Target: glutaredoxin family protein from Synechococcaceae.

Target sequence: MALTLVLFSRTGCCLCQQLEQRLRRLELPWPLEVRRIDADPALRLRYDLEVPVLAAADPGSGGWRDLPRPSPRLQGEALGRWLERAMATAAQARLGPPSSD

Starting binder: QDLVEELTRKFFEKHAKKEFEKNGKTSNIYQNMQYKMIFSILDTVGDVDEDTSDIIIQYASKIFKKLYREFIQ

A model of the two together, with the target as the first chain:
């Protein structure tokens, strides 16, 4: 299993809770990890105006890469397809450009 | 792109700015206004494919954050 889907969240964020519920209703091929930013000043600085933020995390390295913001109109299968594309793009970026050799 | 910027600025001036002045400049209020801005823009542009919708959302969100940061300075 290569990647984890991360949702950065904050206490009191109704939009974060709504996105989490939409994600949990899907049969996702990645684990979903919710990370709260409340107690971490660096995460608050980065994400306080941005949450909810989806990210692709590599459990082996502990690093992550932010995903684009999904349309609020996406639900169900359409959201699942969008996530698969976003996660695949993030996986390619972590591998870097392919070697021509 | 020009249309998306125009719509974003219009929403900020007519709706978001007034809400921030009345109820504060908290991140929860910012997020609510951004969310409403995205719905408003997507309603205005009508049915577009998912790739176009993604571009619109990313661009509008960038402009909205810039306007907010300028507003709170």

All structures were computed, and every statement about binding is a prediction drawn from a modeled interface, with nothing measured.

## Mutant 1

With F39→T + L42→M, the binder was predicted to bind about as tightly as the starting design, which remained the parent. Neither could be placed reliably on the target, so there were no contacts to interpret for these two helix 2 substitutions.

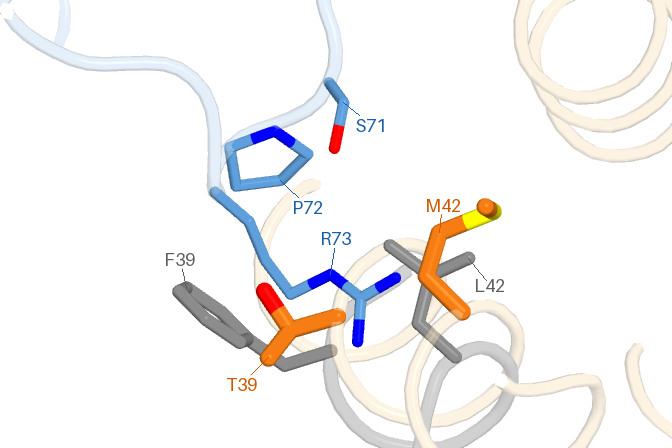
F39→T + L42→M with target S71, P72 and R73; old side chains are gray, new ones orange and target residues blue. The close-ups each come from a single predicted structure, whose polar contacts are dashed; some don't hold up in repeat predictions, and the text doesn't count them.

## Mutant 2

The I38→V mutant showed reduced predicted binding and was dropped. Valine shortened this helix 2 side chain by one carbon, but the binding mode stayed uncertain and offered no explanation.

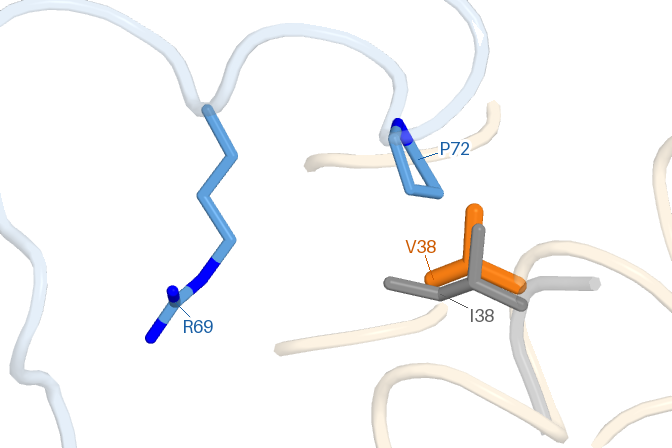
I38→V with target R69 and P72.

## Mutant 3

For Y30→K + Q31→W, modeled binding deteriorated relative to the parent. Helix 2 traded an aromatic residue for a cation and an amide for a bulky ring. Again no dependable complex emerged, and the pair was discarded.

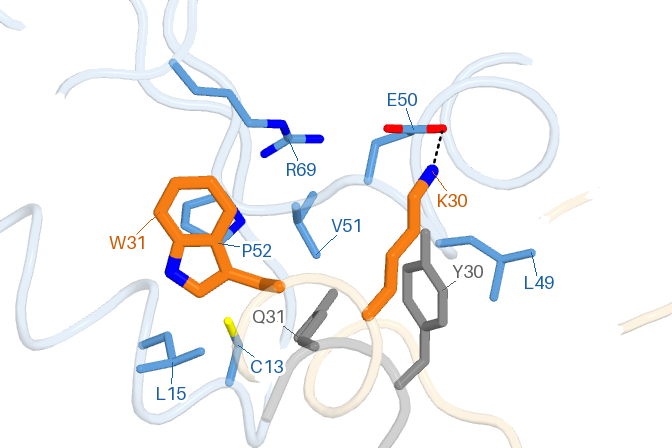
Y30→K + Q31→W with target L15, L49, E50, R69 and neighbors.

## Mutant 4

With F39→D, the binder was expected to bind more tightly, and it now settled into a defined position. Binder D39, on helix 2, formed a salt bridge with target loop residue R73 and hydrogen-bonded to it through its own backbone. The carboxylate probably supplied an anchor that neither phenylalanine nor the threonine of mutant 1 could offer an arginine. This became the parent.

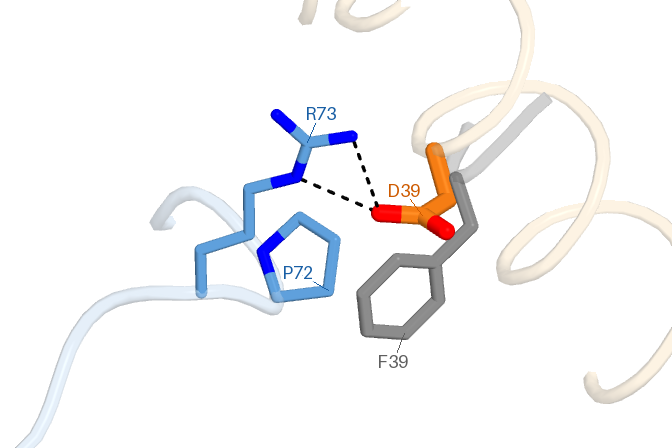
F39→D with target P72 and R73.

## Mutant 5

The Q34→V + Y35→D mutant showed greatly improved predicted binding. On helix 2, Q34 had only grazed target R69, whereas V34 packed against it. Y35 had rested on target L15 and P72; D35 kept the P72 contact and formed a salt bridge with R69. Arginine offers both a greasy stem and a charged tip, which may explain why this pairing suited it, though the two substitutions were not tested separately.

Nearby, binder S27 left target D48 to pack on L49 and hydrogen-bond to R10, while binder N28 lost its bond to R10. Binder Q31 gained a hydrogen bond to the target L49 backbone. Both substitutions were carried forward.

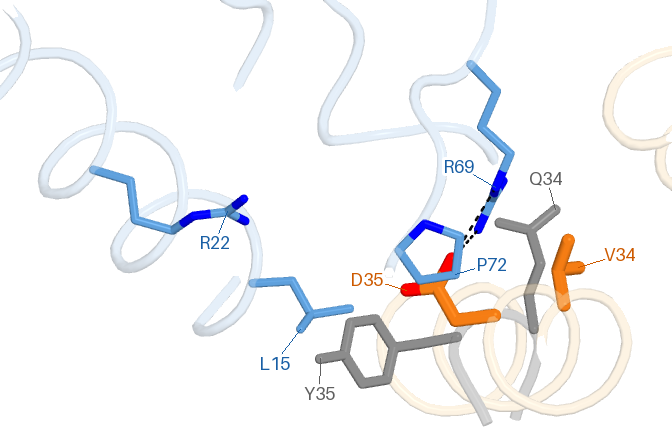
Q34→V + Y35→D with target L15, R22, R69 and P72.

## Mutant 6

For K10→E + D35→E, computed binding fell below that of the parent, which was kept. Binder position 10, on helix 1, had no lasting target contact in either form. E35 preserved the salt bridge to target R69 and the packing on P72. Binder I38 gained contact with R69, but the backbone of binder Q31 lost its hydrogen bond to that arginine. The longer acid may have nudged R69 aside, although an effect of K10→E could not be excluded.

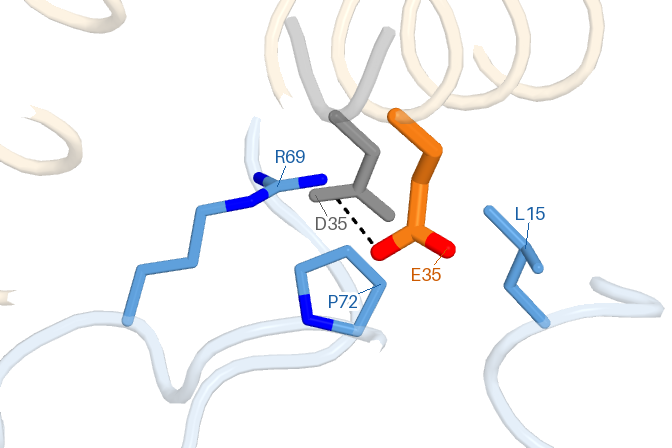
D35→E with target L15, R69 and P72.

## Mutant 7

With Q31→E + D39→L, the binder was predicted to bind less tightly. Q31 had hydrogen-bonded to target R69 and to the backbone of target L49 and E50; E31 instead formed a salt bridge with target R10. L39 packed on target P72 but gave up both links to R73.

Binder D35 gained packing on target L15, and binder K65 on target L49 and E50. However, binder S27 lost its contacts with R10 and L49, and binder Q58 lost its bond to the R69 backbone. The new contacts apparently could not replace two polar anchors, and the mutant was dropped.

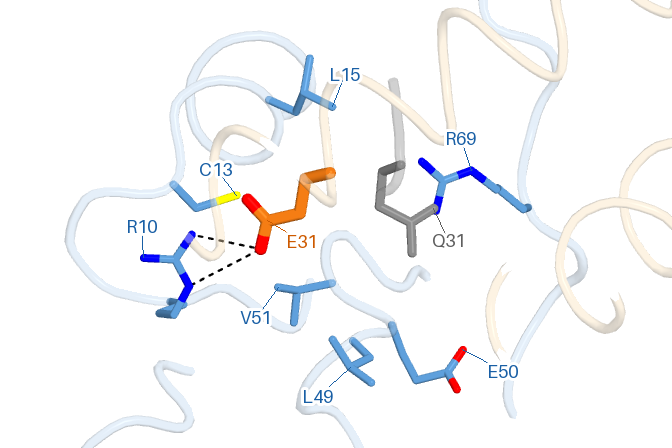
Q31→E with target R10, L49, E50, R69 and neighbors.

## Mutant 8

The Y68→W mutant showed essentially unchanged predicted binding. Both rings packed on target L49 from helix 3, suggesting that either aromatic could cover this leucine and that extra area added little. The parent kept Y68.

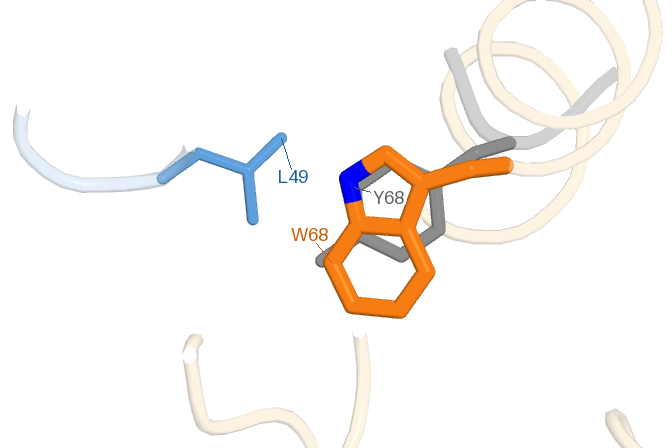
Y68→W with target L49.

## Mutant 9

For S61→E, modeled binding deteriorated. S61, on helix 3, had made only marginal contact with target R69. E61 packed against it and formed a salt bridge, but binder Q58 lost its hydrogen bond to the R69 backbone. This arginine already had a partner in binder D35, so a second acid may have disturbed more than it added. It was not kept.

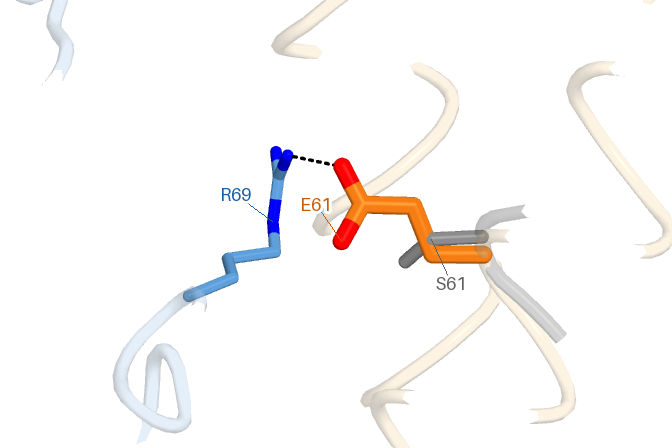
S61→E with target R69.

## Mutant 10

With K65→F, the binder was expected to bind less tightly. The helix 3 lysine had formed a salt bridge with target E50, while phenylalanine packed on target L49 instead. That hydrophobic contact seemingly did not make up for leaving the acid without its partner, and K65 stayed.

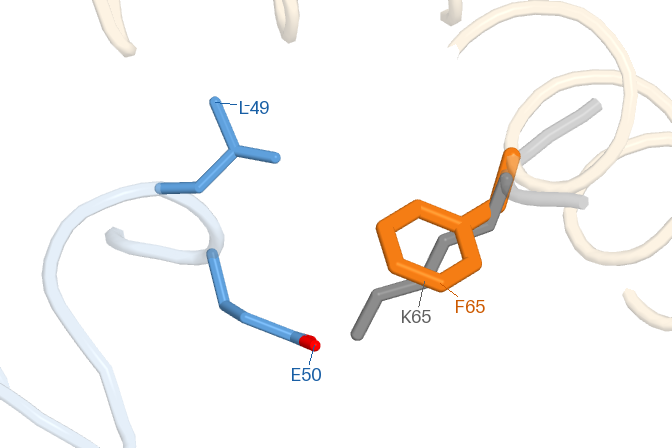
K65→F with target L49 and E50.

## Mutant 11

The Q31→W mutant showed sharply reduced predicted binding and was discarded. The hydrogen bonds from Q31 to target R69 and to the L49 and E50 backbone gave way to a complex with no reliable arrangement at all. Tryptophan was probably too bulky for this site and could not reproduce the amide's combined donor and acceptor roles.

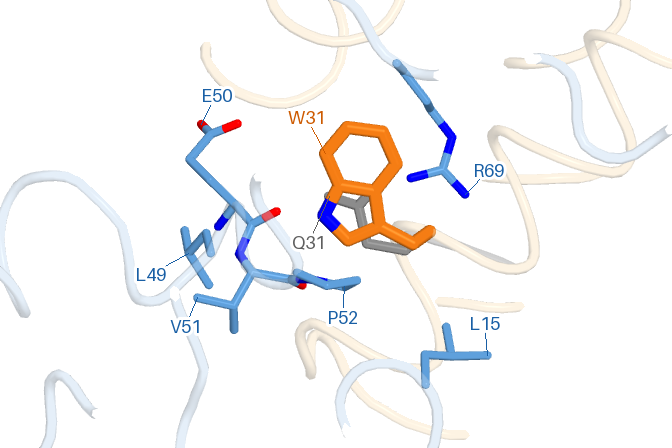
Q31→W with target L15, L49, E50, R69 and neighbors.

## Mutant 12

For S61→A, predicted binding improved on the parent. Alanine, like serine, only brushed target R69, so the contacts did not explain the gain. It may have stabilized helix 3 while staying small enough to avoid the disturbance seen with glutamate. This became the parent.

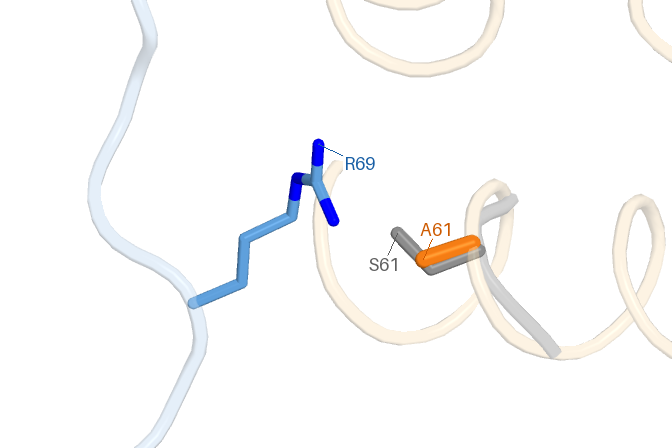
S61→A with target R69.

## Mutant 13

With L42→Q + K65→R, the binder was computed to bind less tightly. Q42 kept the leucine's packing on target R73 and added a hydrogen bond to target S71. R65 kept the salt bridge to target E50 and added packing on L49, while the binder's own E50 gained packing on target R85. These additions did not account for the decline, and the pair was dropped.

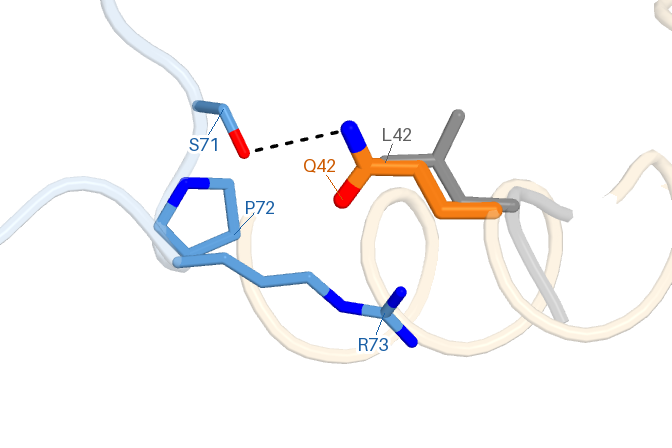
L42→Q with target S71, P72 and R73.

## Mutant 14

The I55→E + I57→T mutant showed reduced predicted binding and was not kept. Both sites lay on helix 3. Position 55 made no persistent target contact before or after, and T57 packed on target R69 and S71 as isoleucine had. Binder E50, however, lost its packing on target W82, perhaps reflecting a shift of the helix.

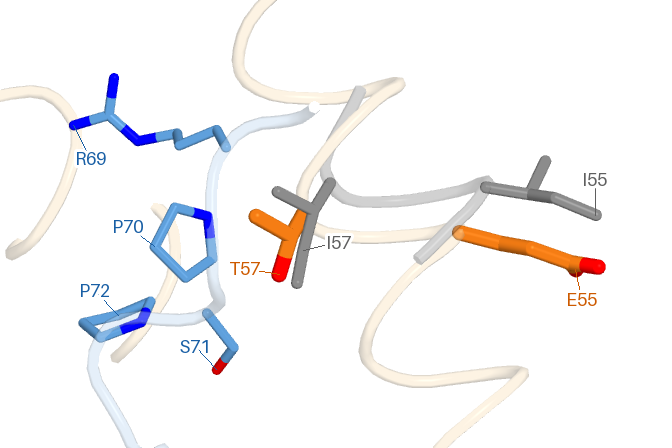
I55→E + I57→T with target R69, P70, S71 and P72.

## Mutant 15

For T8→S + Q58→N, modeled binding deteriorated, and the parent stood. Binder position 8, on helix 1, stayed out of regular contact. N58 retained the glutamine's packing on target P68 and R69 and its hydrogen bond to the R69 backbone. Binder E50 exchanged packing on target W82 for R85. The shorter amide may have pulled helix 3 out of place, but its effect was not isolated.

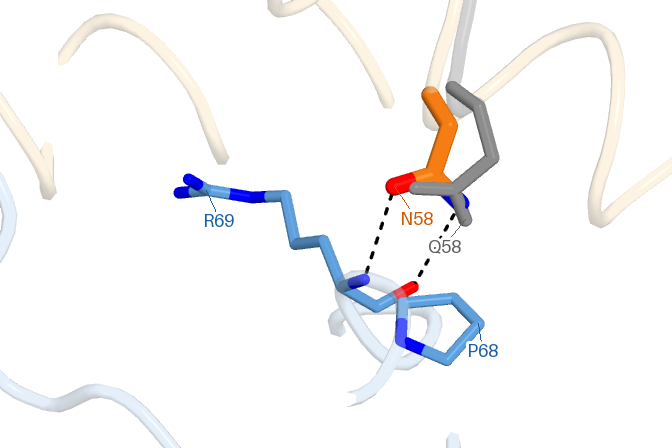
Q58→N with target P68 and R69.

## Mutant 16

With I57→T alone, the binder was predicted to bind far less tightly, and the substitution was rejected. Threonine still touched target R69 and S71, and binder E50 again lost its packing on target W82. A smaller, polar residue with a weaker helix preference probably supported this region poorly. This substitution could therefore account for the decline in mutant 14, though the contacts did not show why the loss was milder alongside I55→E.

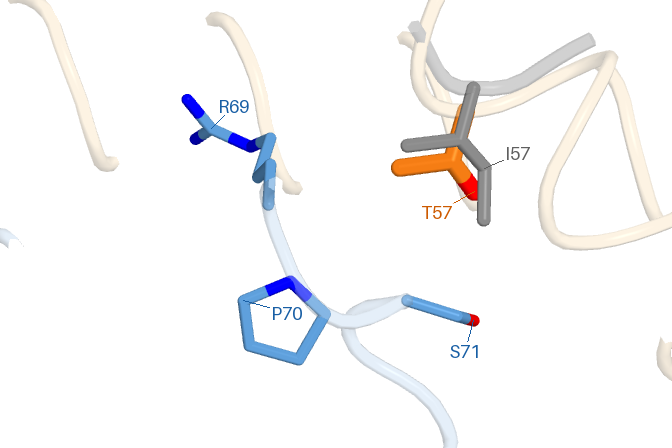
I57→T with target R69, P70 and S71.

## Final design

The best design was mutant 12, carrying Q34→V + Y35→D + F39→D + S61→A. It had a confidently modeled interface and far better predicted binding than the starting design.

Final binder: QDLVEELTRKFFEKHAKKEFEKNGKTSNIYQNMVDKMIDSILDTVGDVDEDTSDIIIQYAAKIFKKLYREFIQ

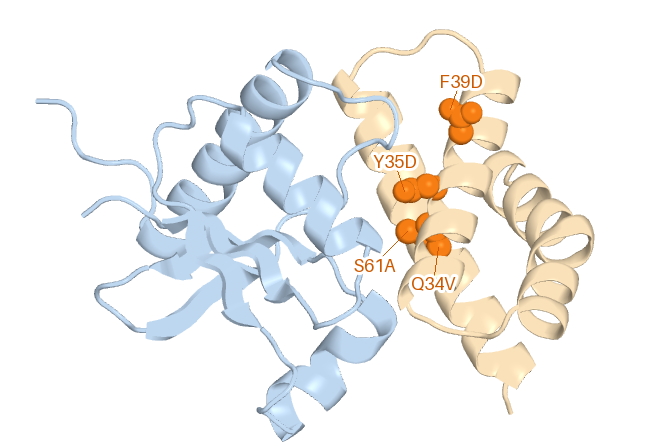
The whole final complex, with the target pale blue, the binder pale orange and side chains that differ from the start as orange spheres.

## What the predictions favored

The predictions favored a binder that gripped the target's P68–R73 loop with helices 2 and 3. Target R73 was paired with binder acids D39 and D43, with L42 packed against it. Target R69 was met by a short acid at binder 35 and hydrophobic side chains at 34 and 57. Glutamines at binder 31 and 58 added hydrogen bonds to side-chain and backbone groups, and small alanine was preferred at 61.

Around this center, binder K65 paired with target E50, and aromatics at binder 30 and 68 covered target L49. Binder S27 bonded to target R10, while binder N28 and N32 rested on target L15. Binder E50, D51 and D54 engaged target W82 and R85.

The models argued against tryptophan at binder 31, threonine at 57, an extra acid at 61 and phenylalanine at 65. Changes of side-chain length at 35 or 58 also fared worse, though only as parts of pairs. Preserving the existing hydrogen bonds and charge pairs was generally favored over simply adding contacts.